# Shaping a nanobody against a TlpA family disulfide reductase

The target is a TlpA family protein disulfide reductase from a Gemmatimonadota bacterium, possibly a single domain of it: MNSLGQLQGKVVLLDFWATWCNPCVAKMPYVAEMYERYRDQGFIVIGLHAAYMADNLDDFVSQHDYAFPIALDTGETYRRYGLDSGGPIPHYILIDRDNRIALVNDLPTEDQIKALLQAGN

The starting binder is a 125-residue nanobody (VHH): QVQLVESGGGSVQAGGSLRLSCAASGSTYRILTRGWFRQAPGKEREGVAALFSGGDVTYYADSVKGRFTVSLDNAKNTVYLQMNSLKPEDTALYYCAAITHIFGMPLEPSGVTYWGQGTQVTVSA

Predicted complex (target, then binder):
């Protein structure tokens, strides 16, 4: 079972972004706030930085100090969740406690996150 | 870009305790799963214990459940393995491991991205 299957029981946000994507970066503070607010209720965030032009990621992260992990996606996750190589970002996937995709593309609202956390109670 | 350094290995009698430490450095924000594997002489490397991210989810091999506890000190980027009620069959070289990709299985060696150099644990009867 892959690592996402091992997170069954959690609400998971996949945040597809890059340091060179200004709209992505603009939304990261909201994502970080939602993570900090709801992590103790089973909310998990994984930042998935595009493999393309990732040279500045270390420096960027050192200046922003996000608490959630940021993986370097070499394309497989990116393509599995509806993006071809070079597809549009920002892109978000919200996964419910039963490992089902609940939202695709749009940044989830706080109410949408809360609804999934409560549904699994 | 991630380095892992283990410490805390040693010799102990059966029933004793040891605590292993693994300090991570470099691009540690990239680590999704970190944990411990072990390899006894003549055996394959096997997963022992792991945790996802900041400890949100933990995983244990059946052989160590109830005796071993994995934990993380985020401020020190250090994962620990507290080993209690040690048995001779726990004798092995213990490796720290980090997984930096989303599809890795937490206790499978093939999914590991970075390995430490290992620390020896010896449990005498």
């Amino acid at each position: 079972m892959n690592s996402l299957g091992q997170l069954q029981g959690k609400v998971v946000l996949l945040d597809f972004w890059a340091t060179w994507c200004n709209p992505c970066v603009a939304k990261m503070p909201y994502v970080a706030e939602m993570y900090e607010r709801y992590r103790d209720q089973g909310f998990i965030v994984i930042g998935l930085h595009a493999a393309y032009m990732a040279d500045n990621l270390d420096d960027f992260v050192s200046q922003h100090d996000y608490a959630f992990p940021i993986a370097l996606d070499t394309g497989e996750t990116y393509r599995r969740y509806g993006l071809d190589s070079g597809g549009p970002i920002p892109h978000y996937i919200l996964i419910d406690r039963d490992n089902r995709i609940a939202l695709v593309n749009d940044l989830p609202t706080e109410d949408q996150i809360k609804a999934l956390l409560q549904a699994g109670n | 870009q991630v380095q892992l350094v283990e410490s805390g290995g040693g010799s102990v009698q059966a029933g004793g305790s040891l605590r292993l430490s693994c300090a991570a450095s470099g691009s540690t924000y990239r680590i999704l799963t970190r944990g411990w594997f072990r390899q006894a002489p003549g055996k394959e490397r096997e997963g022992v214990a792991a945790l996802f991210s900041g400890g949100d989810v933990t995983y244990y091999a059946d052989s160590v459940k109830g005796r071993f506890t994995v934990s993380l000190d985020n401020a020190k980027n250090t994962v620990y393995l507290q080993m209690n009620s040690l048995k001779p069959e726990d004798t092995a070289l213990y490796y720290c491991a980090a997984i930096t990709h989303i599809f890795g299985m937490p206790l499978e060696p093939s999914g590991v991205t970075y390995w430490g150099q290992g620390t020896q644990v010896t449990v005498s009867a």

The site on the target combines hydrophobic strand residues, including Ile44, Ile46, Leu48 and Ile70, with helical stretches around Asp58 and Glu76 and loops carrying Gln6, Leu7, Lys10 and Pro69. Both chains are numbered sequentially, without an antibody scheme.

All structures and effects on binding here are computational predictions, not measurements. Each trial makes a substitution in the parent, meaning the best design so far, and only improvements are carried forward.

## The binder's CDR1 and CDR2

Say we engineer I31P into the binder. Is the prediction a gain, a loss, or no real change in binding? A large loss. The binder's Ile31 only grazes target Pro69, and proline makes no steady contact. Nearby, the binder's Tyr29 loses its packing against target Leu57, a hydrogen bond to Asp58 and its backbone pairing with Ile70. New polar contacts from binder Arg30 and Asp56 do not compensate. Proline may distort the CDR1 backbone.

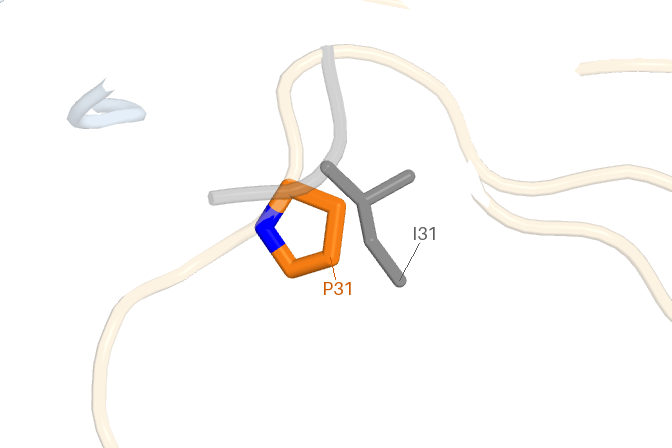
I31P, with the old side chain gray and the new one orange; target residues, blue in close-ups, are too distant to appear here. Throughout, dashed lines are the polar contacts of just the one model drawn; the text follows the consensus of the predictions, so the two can differ.

How would binding to the target shift if the binder took on F52Y? It would likely weaken sharply, according to the prediction. Phe52 in CDR2 rests against target Leu7, Ile44 and Ile46, whereas tyrosine retains the isoleucines but loses Leu7. Its added hydroxyl is plausibly hard to accommodate in this nonpolar patch.

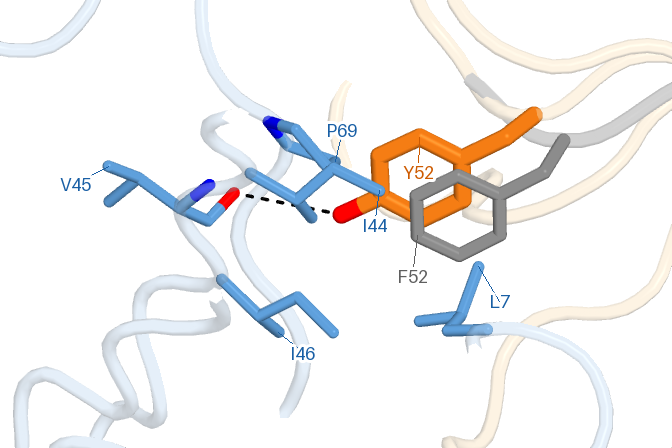
F52Y beside target Leu7, Ile44, Val45, Ile46 and Pro69.

Does Y29H affect how the binder binds the target? It seems to: predicted binding weakens. The binder's Tyr29 lies against target Leu57, Asp58, Val61 and Ile70, hydrogen bonding to Asp58 and pairing backbones with Ile70. Histidine still bonds to Asp58 and touches Val61, but gives up Leu57 and Ile70. The smaller, more polar ring probably cannot span this surface.

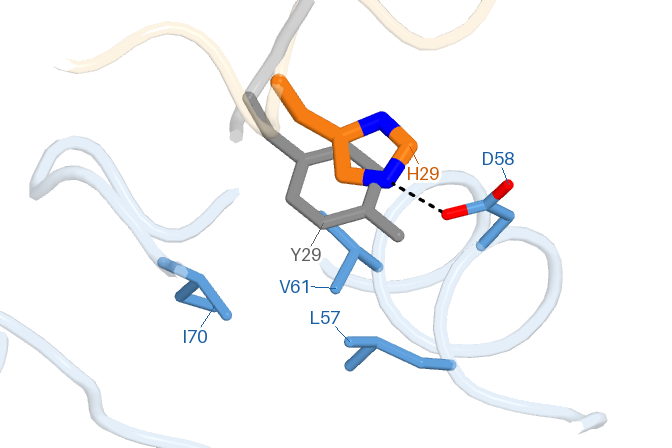
Y29H with target Leu57, Asp58, Val61 and Ile70.

Is binding to the target diminished in the S27G variant? Yes, it is predicted to be. The binder's Ser27 hydrogen bonds to target Asp58, which glycine merely brushes. Binder Tyr29 also loses its packing and backbone bond with target Ile70, suggesting that glycine both removes a polar anchor and loosens the loop.

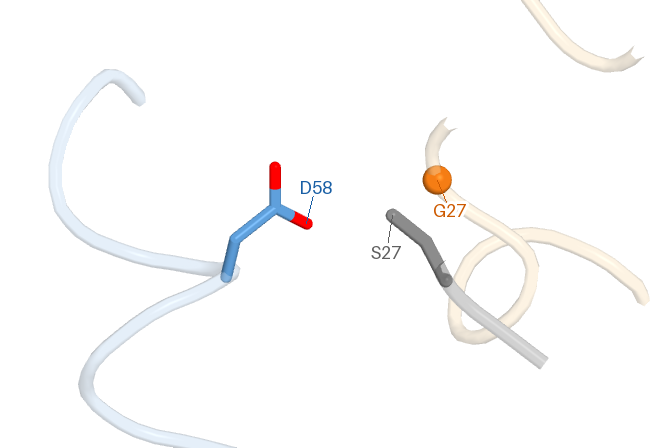
S27G next to target Asp58.

Which direction does the affinity for the target move with L32R? Steeply downward, as computed. The binder's Leu32 nestles against target Ile46, Pro69 and Ala71. The arginine variant cannot be placed reliably on the target, so its contacts are unknown. A long, charged side chain is presumably a poor match for these nonpolar neighbors.

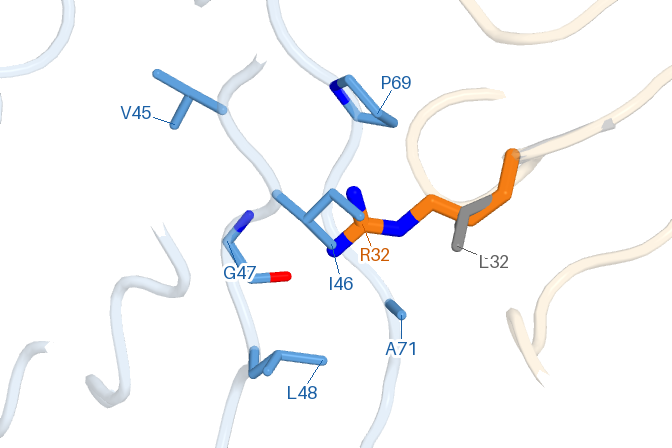
L32R laid onto the parent's pose, with target Ile46, Leu48, Pro69 and Ala71 among the residues drawn.

Could you say whether S27F is likely to hurt the interaction with the target? Yes, it is predicted to hurt badly. The binder trades serine's hydrogen bond to target Asp58 for a ring pressed against that residue, and binder Leu32 loses target Ile46. A carboxylate is probably much better served by a hydroxyl than by a bulky hydrocarbon.

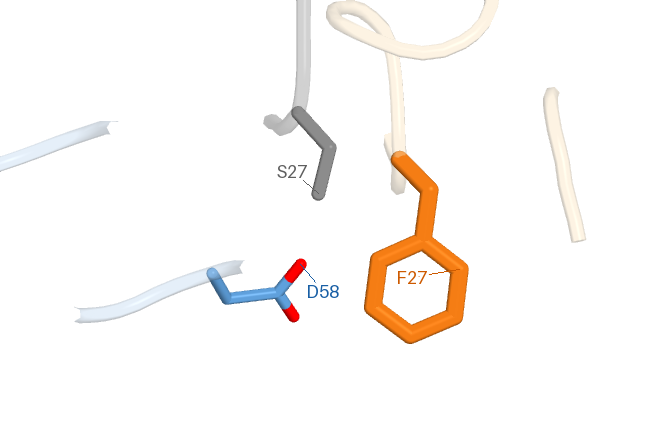
S27F next to target Asp58.

Say we engineer S27Q into the binder. Gain, loss, or no real change in binding? A predicted loss. Glutamine preserves the hydrogen bond to target Asp58 and adds packing there, yet binder Leu32 again loses target Ile46. Together, the glycine, phenylalanine and glutamine variants suggest that this position needs both small size and a hydrogen bond donor.

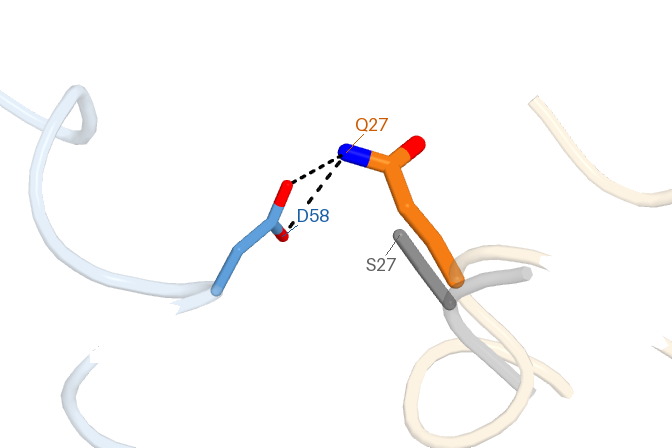
S27Q next to target Asp58.

## Around the target's N-terminal segment

How would binding shift if the binder took on D56W? It is predicted to weaken greatly. Asp56 in CDR2 only skims target Lys10, Tyr35, Arg39 and Ile44. Tryptophan settles against Tyr35 and Arg39, and further contacts appear elsewhere, although binder Leu32 loses target Pro69. These contacts do not readily explain so large a drop.

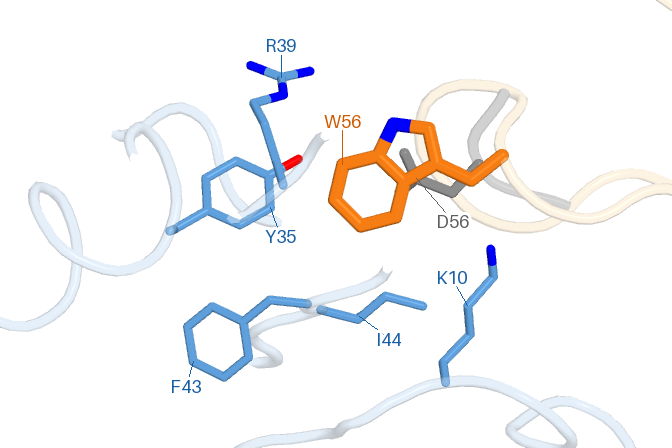
D56W among target Lys10, Tyr35, Arg39, Phe43 and Ile44.

Does V57P affect how the binder binds the target? It seems to: predicted binding improves, and this variant becomes the parent. The binder's Val57 leans on target Lys10, while proline reaches Leu7 as well. Next door, binder Asp56 gains a salt bridge with target Lys10. Proline restricts the backbone and may hold CDR2 in a shape that suits these contacts.

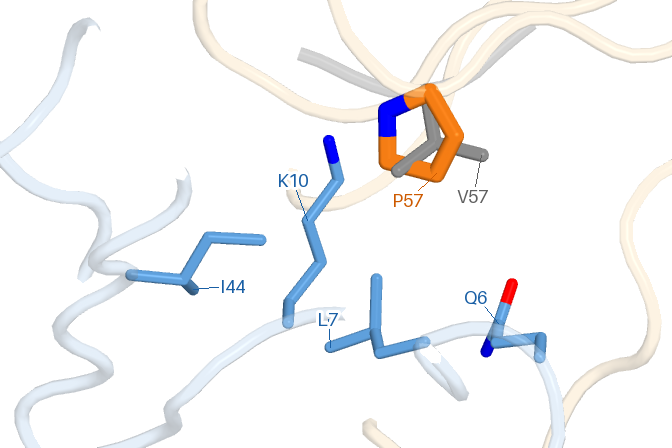
V57P with target Gln6, Leu7, Lys10 and Ile44.

Is binding to the target diminished in the M105N variant? Yes, modelled binding is greatly diminished. In this parent, Met105 in CDR3 just brushes target Met1, and asparagine finds no lasting partner. Farther away, binder Tyr29 and Arg30 lose a hydrogen bond and a salt bridge, respectively, with target Asp58, and binder Ser53 leaves target Pro69. Local contacts explain little, so the effect may be indirect.

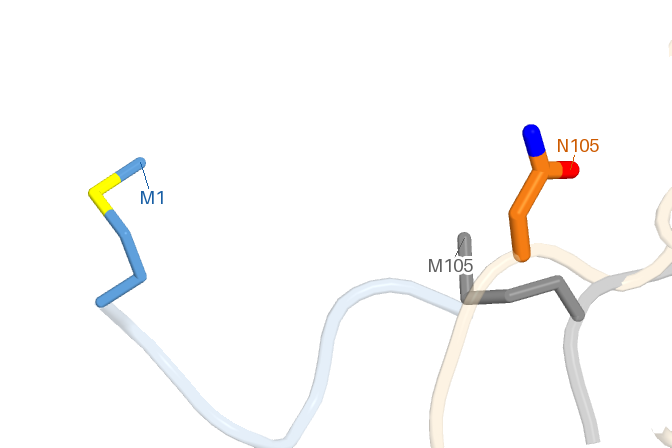
M105N near target Met1.

Which direction does the affinity move with F52L? Far downward, by prediction. Of the target residues under the binder's Phe52, leucine keeps Ile44 but loses Leu7 and Ile46, touching Gln6 instead. Binder Pro57 also loses target Leu7, and new hydrogen bonds to target Gln6 do not make up the difference. Since tyrosine fares poorly too, the patch appears to prefer a broad, wholly nonpolar ring.

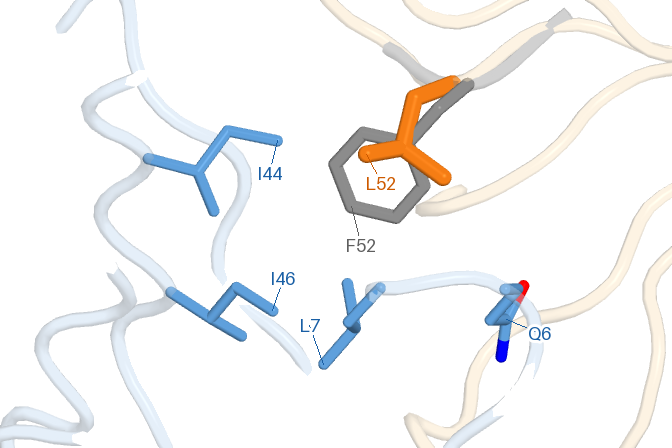
F52L beside target Gln6, Leu7, Ile44 and Ile46.

Could you say whether P57N is likely to hurt the interaction? Yes, a large loss is predicted. Asparagine stays against target Lys10 and hydrogen bonds to the backbone of Gln6, but lacks proline's contact with Leu7. Binder Ser53 also loses target Pro69. Nonpolar packing and a constrained loop seem to be worth more here than an added polar bond.

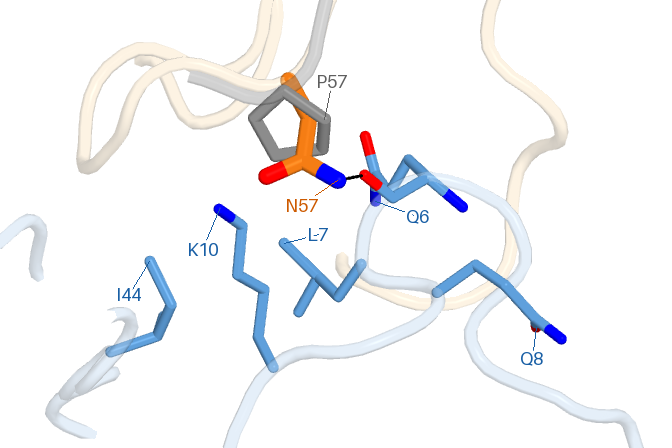
P57N with target Gln6, Leu7, Gln8, Lys10 and Ile44.

## The binder's Leu32 and CDR3

Say we engineer L32A into the binder. Gain, loss, or no real change in binding? A large computed loss. Where leucine covers target Ile46, Pro69 and Ala71, alanine scarcely reaches Pro69. Binder Tyr29 also loses its bond to the backbone of target Asp58. Alongside the arginine result, this points to a need for uncharged, hydrophobic bulk.

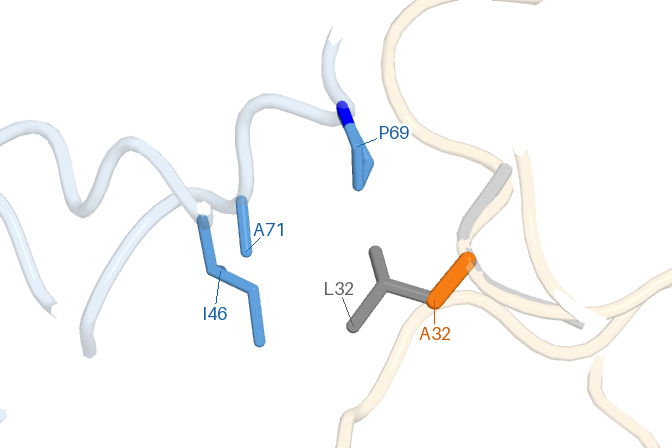
L32A facing target Ile46, Pro69 and Ala71.

How would binding shift if the binder took on F103L? It is predicted to strengthen, so F103L joins V57P in the parent. Phe103 in CDR3 contacts target Ser3, Glu76, Thr77 and Arg80, while leucine keeps only Glu76 and Arg80. The contacts alone do not explain the gain; leucine may simply sit more comfortably against this helix.

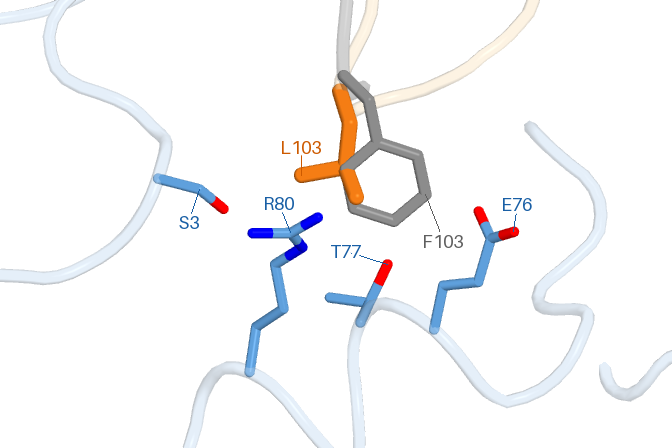
F103L with target Ser3, Glu76, Thr77 and Arg80.

Does M105L affect how the binder binds the target? It doesn't appear to: predicted binding is about the same, and the parent keeps methionine. The binder's Met105 now rests on target Gln6, whereas leucine only grazes Met1, Asn2 and Gln6. Binder Leu103 also loses target Arg80, at no evident cost. Given the asparagine result, hydrophobic character may matter more at position 105 than any particular contact.

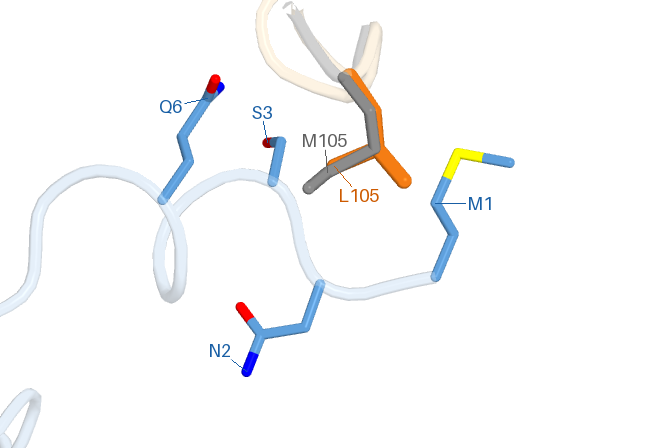
M105L near target Met1, Asn2, Ser3 and Gln6.

Is binding to the target diminished in the P106I variant? Yes, computed binding falls. Like the binder's Pro106, isoleucine lies against target Gln6, and it adds a hydrogen bond from its own backbone. Binder Ile102 gains a backbone bond to target Ser3, but binder Met105 slips off Gln6. Proline's shaping of CDR3 may outweigh those new bonds.

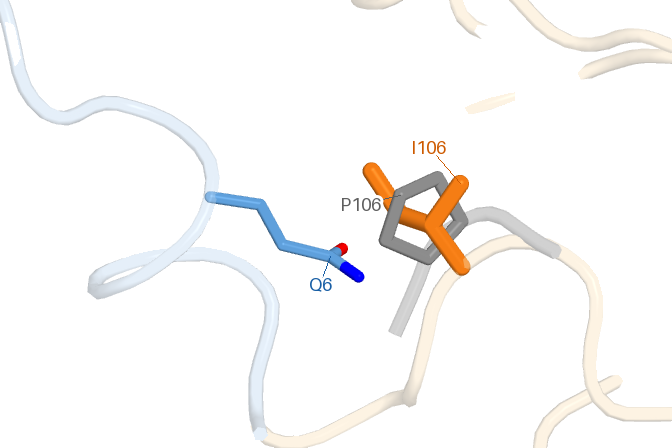
P106I beside target Gln6.

Which direction does the affinity move with L103I? Downward, in the prediction. The binder's Leu103 touches target Glu76 and Arg80, while isoleucine reaches only Glu76. Branching closer to the backbone probably fits this spot less well. The missing Arg80 contact is unlikely to be the whole reason, since M105L loses it without a clear penalty.

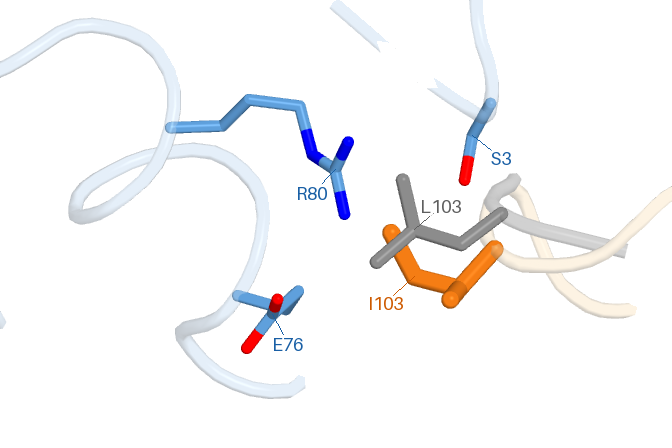
L103I with target Ser3, Glu76 and Arg80.

## The whole interface

The best design carries V57P+F103L. It has a confidently modelled interface and is predicted to bind far better than the starting nanobody.

Its sequence is: QVQLVESGGGSVQAGGSLRLSCAASGSTYRILTRGWFRQAPGKEREGVAALFSGGDPTYYADSVKGRFTVSLDNAKNTVYLQMNSLKPEDTALYYCAAITHILGMPLEPSGVTYWGQGTQVTVSA

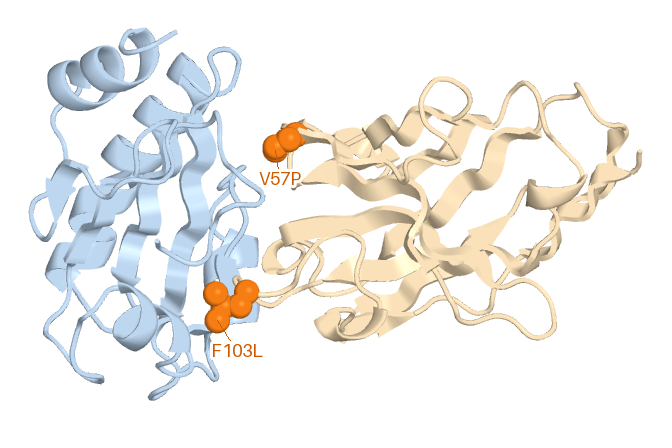
The final complex, with the target pale blue, the binder pale orange and the V57P+F103L side chains as orange spheres.

The predictions favor a binder that covers the target's hydrophobic center with closely fitted nonpolar side chains. On the binder, that means phenylalanine at 52, against target Leu7, Ile44, Ile46 and Pro69, and leucine at 32, which rests on target Pro69 in the final complex. Binder Ile102 also packs against target Leu4, Ile46, Leu48 and Thr77, and binder Tyr59 bonds to the backbone of target Gln6, though neither is tested by substitution.

Around that center, they favor a small hydrogen bond donor at binder position 27 and tyrosine at 29, both engaging target Asp58, with Tyr29 also pairing with the backbone of target Ile70. In CDR2, they favor Asp56 and Pro57 beside target Lys10. In CDR3, they favor leucine at 103 over phenylalanine or isoleucine, methionine or leucine at 105, and proline at 106.

They disfavor charge or a very short side chain at binder position 32, a hydroxyl or loss of the ring at 52, histidine at 29, glycine at 27, extra bulk at 27 or 56, and asparagine at 57 or 105. Proline depends on its setting, suiting 57 and 106 but not 31. Across this site, a side chain's shape and chemistry appear to be a better guide to predicted binding than added contacts alone.